The starting design is an antibody Fv modelled against the ribosome-associated protein YbcJ, which it meets through heavy-chain CDR-H1 and CDR-H3 and the region around light-chain CDR-L2. All structures and binding effects here are computed estimates, still to be checked by experiment.

Target sequence: MATFSLSKHPHVELCDLLKLEGWSESGAQAKIAIADGLVKVDGAVETRKRCKIVAGQTVSFEGQSVKVTA

Starting design: VH: QVQLVQSGGGVVQPRRSLRLSCAASGFPFDELDMHWVRQAPGKGLEWVAVITYDGSNKYYADSVKGRFTVSRDNSKNTLYLQMNSLRAEDTSVYYCARTLPRTGKRKKGTIAFGTWGQGTLVTVSS VL: QPVLTQPPSASGSPGQRVTISCSGSSSIMRSNYINWYQQLPGTAPKLLIYSDNSRMSGVPDRFSGSKSGTSASLAISGLQSEDEAVYYCAARDNNLDDSAVFGGGTKLTVL

This is the structural model for those sequences.
Amino acid sequence: MATFSLSKHPHVELCDLLKLEGWSESGAQAKIAIADGLVKVDGAVETRKRCKIVAGQTVSFEGQSVKVTA
Amino acid sequence: QVQLVQSGGGVVQPRRSLRLSCAASGFPFDELDMHWVRQAPGKGLEWVAVITYDGSNKYYADSVKGRFTVSRDNSKNTLYLQMNSLRAEDTSVYYCARTLPRTGKRKKGTIAFGTWGQGTLVTVSS
Amino acid sequence: QPVLTQPPSASGSPGQRVTISCSGSSSIMRSNYINWYQQLPGTAPKLLIYSDNSRMSGVPDRFSGSKSGTSASLAISGLQSEDEAVYYCAARDNNLDDSAVFGGGTKLTVL
């Protein structure tokens, strides 16, 4: 499973994670994908566009997944 | 919640005009292409028109080209279909529809309609 | 000739598995994703499957999509009475940028 490091930050917003992983072309498109129910966090659909994602969580979208790490 | 709410349908005589409206909410309207799809009574779905997110490009099915005009007002989050020179065969339920975001990595964006309006009946009858 | 061809009808009994086919030219089927819509009587179409095999949120796992060669399939397992609907496949139209084309629809009857 691929990983996403928070580096020294306490969290990343879900819409920013999609953009940084290259799963979305822009922040606006990422927010639309989240609002449409296309994104899961820890196996559950997440529709909050700026949901804070912390270490230990798994984000998945269109058959792609990342584990978020410190 | 993502929503498309339609208005403007009705019964009209042939060769007359109608304008349909589709009001969007719950998403950045100016980021997505918008489409019209129609369905004649008892028949299948027929794609009608598309307008790009910024309004710069418009494309039409051959059956309506030259008679219908799609437009959008991004300041009002509203999509329009101006239907001129109406014919009996234009009788249909008209749906506005929004594509899924263009977020796939492997291929060009799919044209998949993830959100539909409730439909507006247009009846063209003498 | 329709660009996308579906059988006009299909049927199955509750609990059974039914498959609805969608075929087209090699150019359409190899160049485009296939999407699947369900239309319950008197309602707007609802997107079930996009990009050949990706299920929309809220769509049960018993709905699945696949594509092989010039044919795509929607499979419905564990058939239920509420699955009685018309099902459409759809794709981007190769002949007009940003346009779509629909199959003729398959009316599914649950016996």
């Amino acid at each position: 499973m691929a990983t996403f490091s928070l580096s020294k930050h306490p969290h990343v917003e879900l819409c920013d994670l999609l953009k940084l992983e290259g799963w979305s072309e822009s922040g606006a498109q990422a927010k639309i994908a989240i609002a449409d129910g296309l994104v899961k966090v820890d196996g559950a659909v997440e529709t909050r566009k700026r949901c804070k994602i912390v270490a230990g969580q798994t984000v998945s979208f269109e058959g792609q997944s990342v584990k978020v790490t410190a | 919640q993502v929503q498309l709410v339609q208005s403007g349908g009705g019964v009209v005589q042939p060769r007359r005009s109608l304008r349909l409206s589709c009001a969007a909410s719950g998403f950045p309207f100016d980021e997505l292409d918008m489409h019209w799809v129609r369905q004649a009574p008892g028949k299948g779905l027929e794609w009608v028109a598309v307008i790009t997110y910024d309004g710069s490009n418009k494309y039409y099915a051959d059956s309506v080209k030259g008679r219908f005009t799609v437009s959008r007002d991004n300041s009002k989050n509203t999509l329009y279909l101006q239907m001129n020179s109406l014919r009996a065969e234009d009788t249909s339920v008209y749906y506005c529809a929004r594509t899924l975001p263009r977020t796939g990595k492997r291929k060009k964006g799919t044209i998949a309609f993830g959100t539909w309006g409730q439909g507006t009946l247009v009846t063209v009858s003498s | 000739q329709p660009v996308l061809t579906q059988p006009p009808s299909a049927s199955g009994s509750p609990g059974q598995r039914v498959t609805i086919s969608c075929s087209g030219s090699s150019s359409i089927m190899r160049s485009n994703y296939i999407n699947w819509y369900q239309q319950l009587p008197g309602t707007a179409p609802k997107l079930l499957i996009y990009s050949d095999n990706s299920r929309m949120s809220g769509v049960p796992d018993r709905f699945s999509g696949s594509k092989s060669g010039t044919s795509a399939s929607l499979a419905i397992s564990g058939l239920q009475s509420e699955d009685e609907a018309v099902y459409y496949c759809a794709a981007r139209d190769n002949n007009l940028d940003d346009s779509a084309v629909f199959g003729g629809g398959t009316k599914l009857t649950v016996l």

Numbering runs sequentially along each chain. Heavy-chain P28, E31 and L32 lie along a target helix bearing A28, Q29 and I32. CDR-H3 stretches from the target's D36 across I32, A33 and L38 to W23, E25 and F61, while the light chain covers the target's G37, L38 and E62.

Trial 1 changes light-chain S to N at position 54, a CDR-L2 site with no lasting target contact. The replacement is predicted to be advantageous. N54 rests against the target's E62, probably because the longer polar side chain spans a gap that serine cannot. This variant becomes the best design so far.

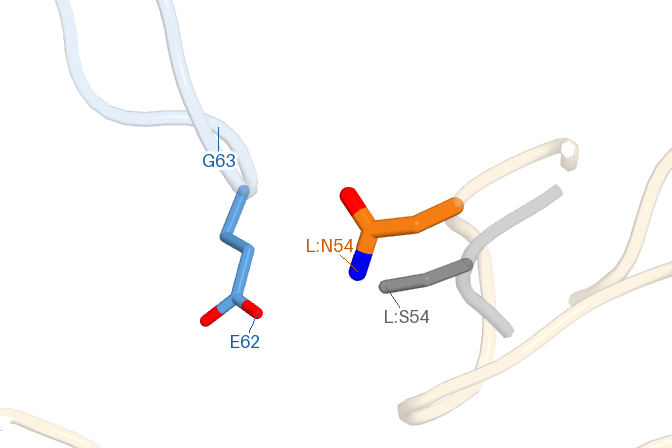
Light-chain S to N at position 54 near target E62 and G63, with the old side chain gray, the new one orange and target residues blue. These views use one predicted model apiece and draw its polar contacts as dashes; the description keeps to bonds found in a majority of the models.

Trial 2 combines heavy-chain L to F at position 32 with light-chain Y to I at position 50. L32 touches the target's I32, and the framework residue Y50 lies against its L38 and E62. The pair is expected to reduce affinity sharply, and the model cannot place the antibody reliably. Crowding by phenylalanine or loss of the tyrosine ring could be responsible.

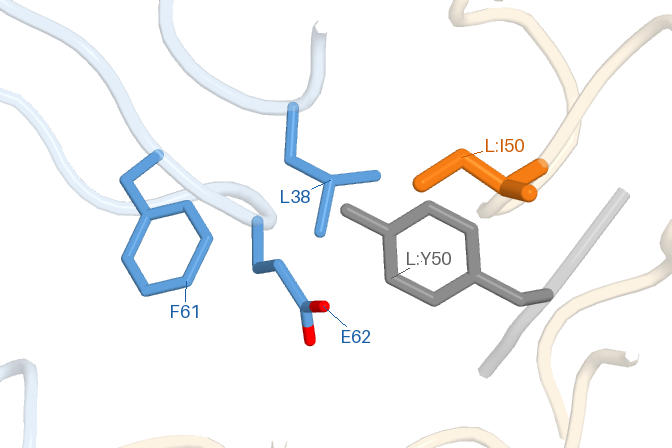
Light-chain Y to I at position 50, with target L38, F61 and E62.

Trial 3 makes two heavy-chain replacements, P to I at position 101 and G to T at position 104. P101 nestles among the target's Q29, I32, A33 and L38, while G104 skims the loop from G22 to E25. Together they are predicted to be very damaging. I101 keeps A33 and reaches F61 but gives up the rest, and T104 meets E25. Either change may distort CDR-H3, since proline and glycine both have unusual backbone preferences.

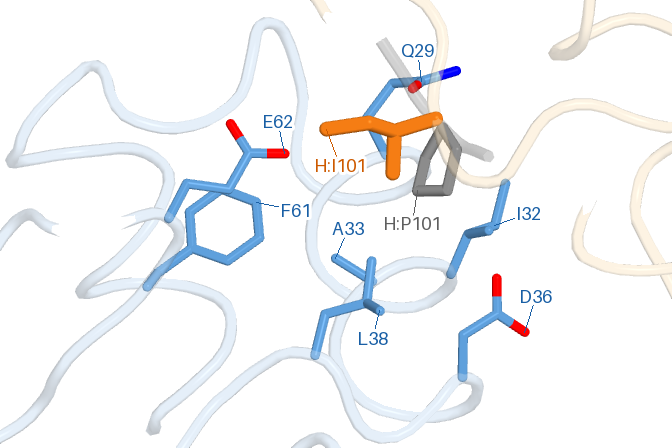
Heavy-chain P to I at position 101, with target residues including Q29, I32, A33, L38 and F61.

Trial 4 pairs heavy-chain P to I at position 28 with light-chain N to S at position 54. The old residues contact the target's I32 and E62, respectively. By the model, this variant is far less likely to bind. I28 touches both A28 and I32 on the target, but S54 no longer holds E62, and heavy-chain P101 loses Q29. Undoing the earlier gain probably explains part of the drop, and a less rigid CDR-H1 may add to it.

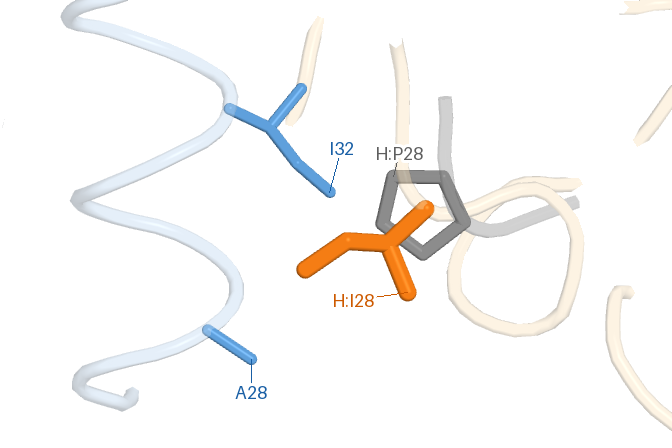
Heavy-chain P to I at position 28, with target A28 and I32.

In trial 5, heavy-chain R to K at position 106 replaces an arginine that forms a salt bridge with the target's E62. The change is predicted to be tolerated, with no clear gain. K106 finds no consistent partner and heavy-chain R102 slips from the target's E25, so these contacts appear to contribute little here. The arginine stays.

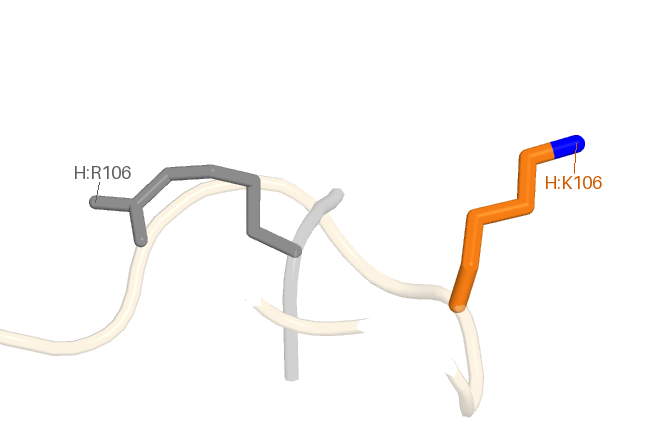
Heavy-chain R to K at position 106, with the old binder overlaid on the new pose and no target residue near enough to draw.

Trial 6 brings heavy-chain K to S at position 105 and light-chain M to L at position 56. In the best design so far, K105 leans on the target's Q64 and M56 on its L38. The combination is predicted to weaken binding. S105 only grazes G22 and E62, and L56 hardly reaches L38. Heavy-chain R102 moves against Q29, but heavy-chain E31 loses I32 and light-chain N54 loses E62. Shorter side chains plausibly loosen the fit, though neither is tested alone.

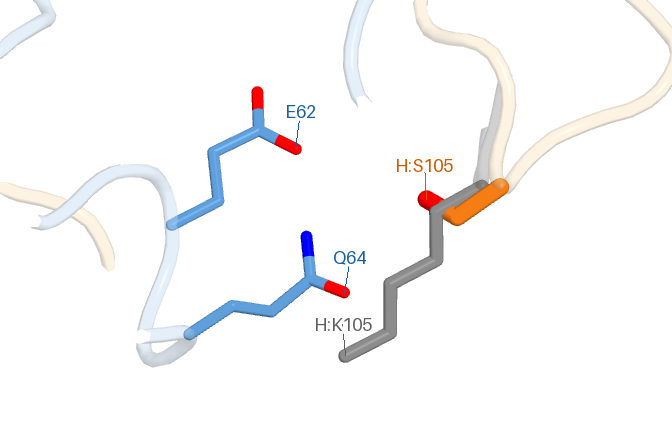
Heavy-chain K to S at position 105, with target E62 and Q64.

Trial 7 tests heavy-chain R to N at position 106 alongside light-chain Y to R at position 50. Both old residues contact the target's E62, and Y50 also covers L38. Affinity is expected to fall. N106 is left unpaired, while R50 keeps both neighbours, adding a salt bridge to E62 and a hydrogen bond to the L38 backbone. Heavy-chain T103 gains E62, but heavy-chain P101 loses Q29 and light-chain S57 loses G37. The new polar bonds may not repay what is lost, although the contacts give no clear explanation.

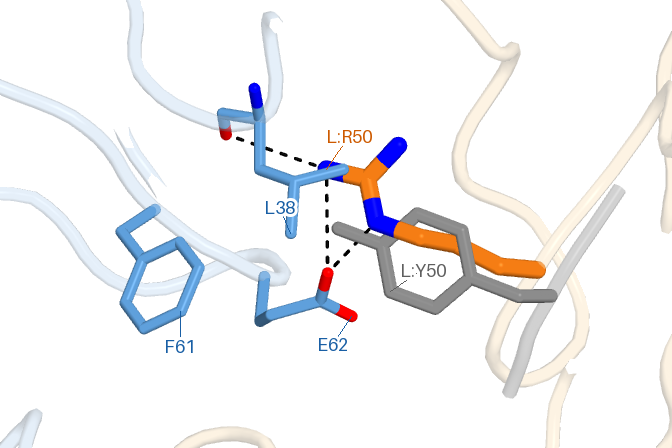
Light-chain Y to R at position 50, with target L38, F61 and E62.

Trial 8 is heavy-chain R to N at position 98, where the arginine forms a salt bridge with the target's D36. This is predicted to be severely damaging, and no dependable binding arrangement emerges. Asparagine is shorter and uncharged, which suggests that the charge pair anchors the base of CDR-H3.

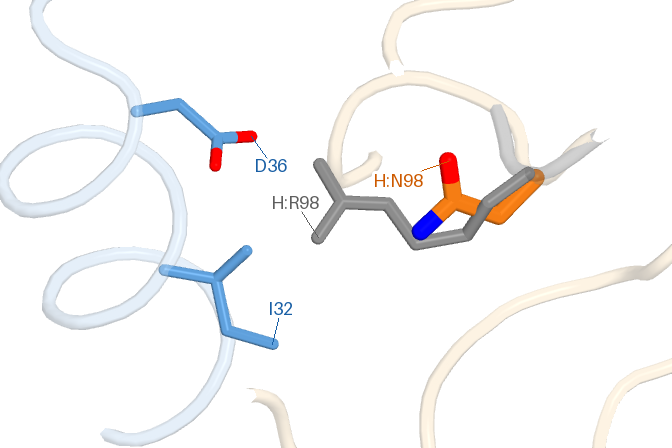
Heavy-chain R to N at position 98, overlaid on the earlier design's pose, with target I32 and D36.

Trial 9 changes heavy-chain T to P at position 103, where threonine sits against the target's F61. The model rates this variant more likely to bind. P103 only brushes W23, E25 and E62, while heavy-chain P101 loses Q29 and heavy-chain R106 loses its bridge to E62. Contacts do not account for the gain; proline may instead hold the loop in a suitable shape. This is now the best design so far.

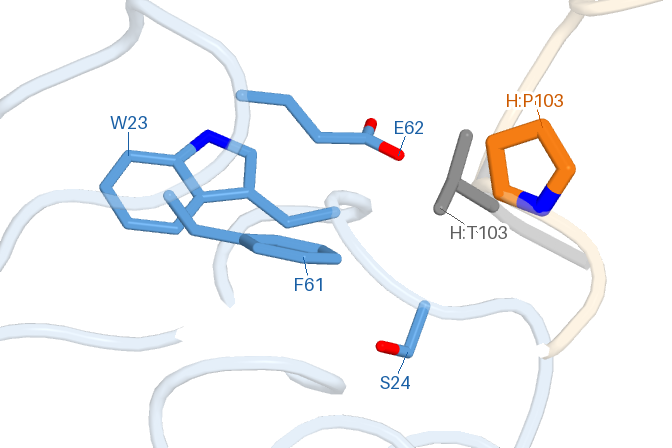
Heavy-chain T to P at position 103, with target W23, S24, F61 and E62.

Trial 10 revisits heavy-chain R to K at position 106, now that the arginine has no regular target partner. Predicted binding is essentially unchanged. K106 hydrogen-bonds to the backbone of the target's E21, apparently with little benefit, and the replacement is not kept.

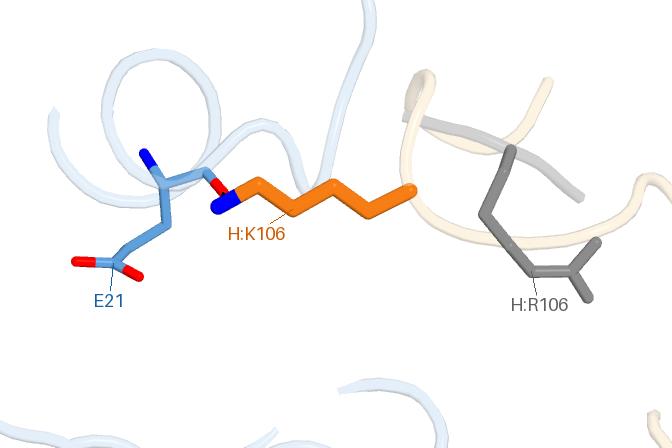
Heavy-chain R to K at position 106 beside target E21, with the old binder overlaid on the new pose.

Trial 11 makes heavy-chain R to L at position 102. Here the arginine lies along the target's E25 and forms a salt bridge with it, and a backbone hydrogen bond links it to Q29. A large loss of affinity is expected, and the modelled complex becomes uncertain. Leucine cannot pair with glutamate, so this acidic spot probably calls for a long, positive side chain.

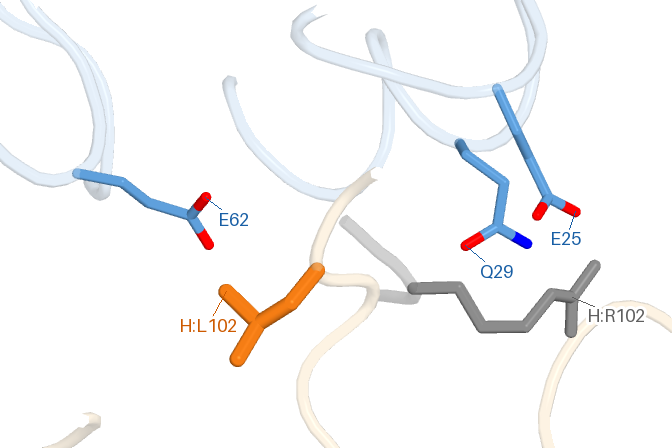
Heavy-chain R to L at position 102, overlaid on the earlier design's pose, with target E25, Q29 and E62.

Trial 12 joins heavy-chain R to I at position 98 with heavy-chain K to Y at position 105. R98 pairs with the target's D36, whereas K105 now just skirts G22. The variant is far less likely to bind, by the model, and its placement is unreliable. Losing the D36 bridge could suffice, as trial 8 suggests, so little can be said about the tyrosine.

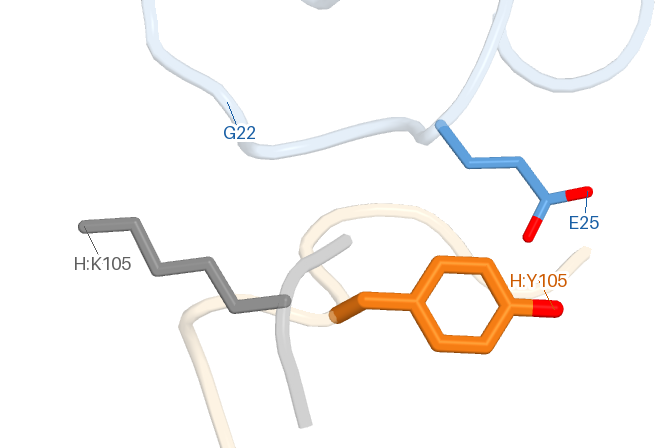
Heavy-chain K to Y at position 105, overlaid on the earlier design's pose, with target G22 and E25.

Trial 13 introduces heavy-chain L to P at position 100, where leucine contacts the target's L38. The replacement is predicted to weaken binding greatly, leaving no trustworthy model of the complex. Proline probably sacrifices the hydrophobic contact and may bend the backbone badly next to heavy-chain P101.

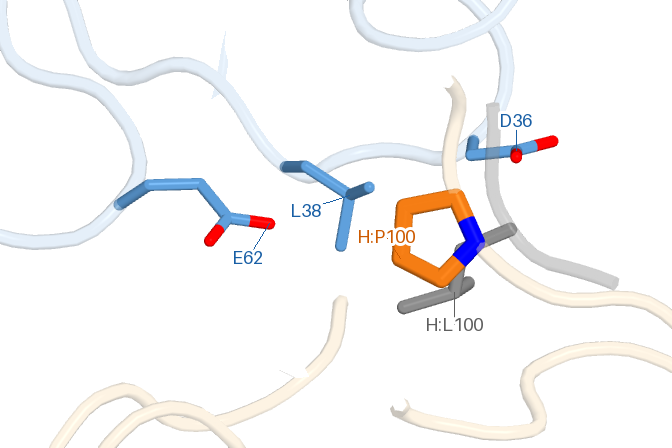
Heavy-chain L to P at position 100, with target D36, L38 and E62.

Trial 14 combines heavy-chain R to Y at position 102 with light-chain Y to N at position 50. R102 engages the target's E25 and Q29, and Y50 its L38 and E62. The pair is predicted to be highly damaging, and the model does not settle on a binding mode. Tyrosine, like leucine, lacks the charge for E25, and asparagine offers L38 little nonpolar surface; either could be the cause.

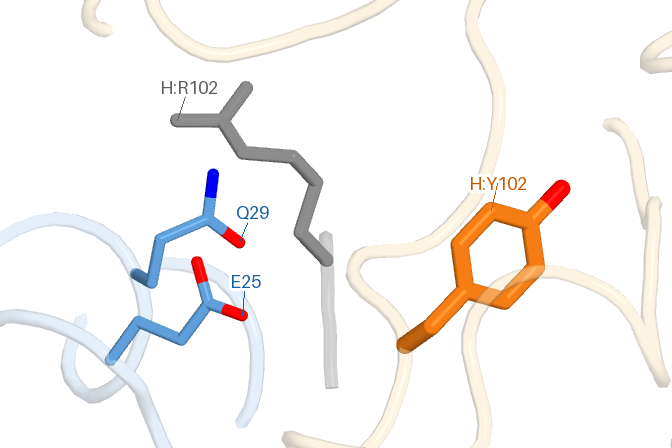
Heavy-chain R to Y at position 102, with target E25 and Q29.

Trial 15 tests heavy-chain L to F at position 32 alone, again altering the residue against the target's I32. It is expected to reduce affinity steeply, and the antibody's position becomes doubtful. The ring is probably too bulky for the space beside the helix. This replacement could thus explain trial 2 by itself, leaving the effect of light-chain I50 unknown.

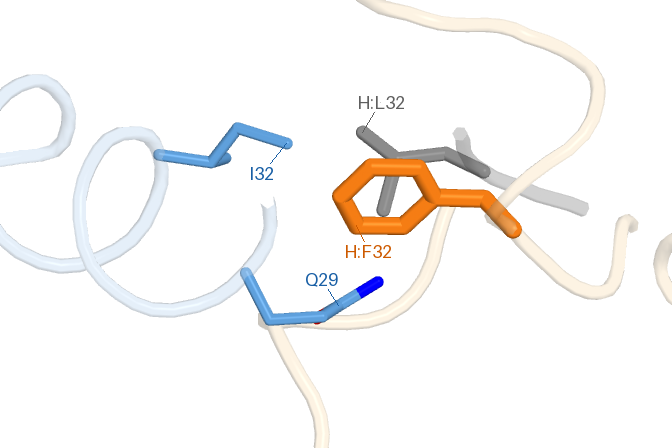
Heavy-chain L to F at position 32, with target Q29 and I32.

Trial 16 makes heavy-chain K to P at position 105 and K to M at position 107. These lysines make only glancing contact with the target's G22 and E62, respectively. The pair is predicted to strengthen binding. P105 settles against G22, and M107 lies among W23, F61, E62 and Q64. Heavy-chain R106 gains a salt bridge to E21 and hydrogen bonds to the backbone of E21 and G22. Methionine plausibly suits the aromatic patch while proline orients the loop, but their shares cannot be separated. Both are kept.

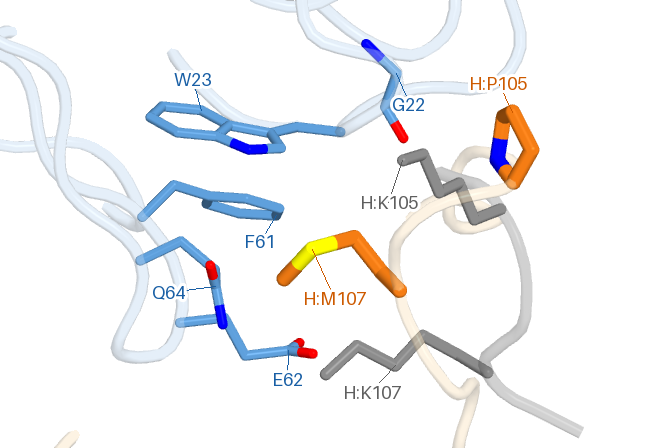
Heavy-chain K to P at position 105 and K to M at position 107 near target G22, W23, F61, E62 and Q64, with the old binder overlaid on the new pose.

The best design overall carries light-chain N54 and heavy-chain P103, P105 and M107. Its interface is modelled confidently, and it is predicted to bind far better than the starting design.

Final design: VH: QVQLVQSGGGVVQPRRSLRLSCAASGFPFDELDMHWVRQAPGKGLEWVAVITYDGSNKYYADSVKGRFTVSRDNSKNTLYLQMNSLRAEDTSVYYCARTLPRPGPRMKGTIAFGTWGQGTLVTVSS VL: QPVLTQPPSASGSPGQRVTISCSGSSSIMRSNYINWYQQLPGTAPKLLIYSDNNRMSGVPDRFSGSKSGTSASLAISGLQSEDEAVYYCAARDNNLDDSAVFGGGTKLTVL

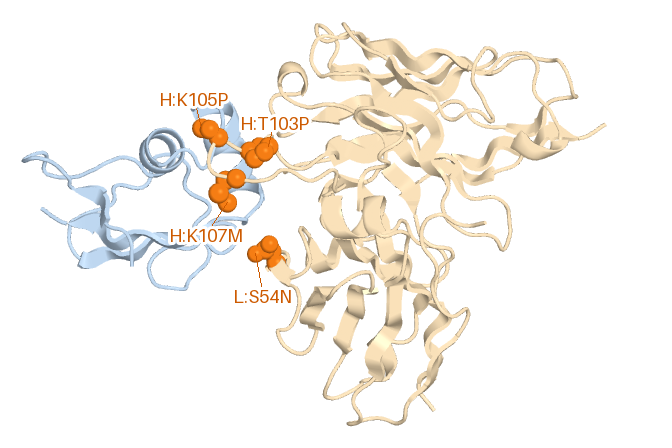
The whole final complex, with the target pale blue, the binder pale orange and side chains that differ from the start as orange spheres.

Against YbcJ, the predictions favor a hydrophobic centre flanked by charge pairs. Heavy-chain R98 and R102 supply long, positive side chains for the target's D36 and E25. Aliphatic heavy-chain L32 and L100 suit the target's I32 and L38, and small, polar light-chain N54 suits E62. Heavy-chain P28, P101 and G104 and light-chain Y50 and M56 seem worth keeping, though they are changed only in pairs.

At the CDR-H3 tip, the predictions favor proline at heavy-chain position 103, and P105 together with a flexible, nonpolar M107 against the target's W23 and F61. Heavy-chain position 106 accepts arginine or lysine in the earlier designs, but is untested once R106 engages E21. The changes to avoid are removing the charge at heavy-chain position 98 or 102, placing an aromatic ring such as phenylalanine at heavy-chain position 32, and putting proline at heavy-chain position 100.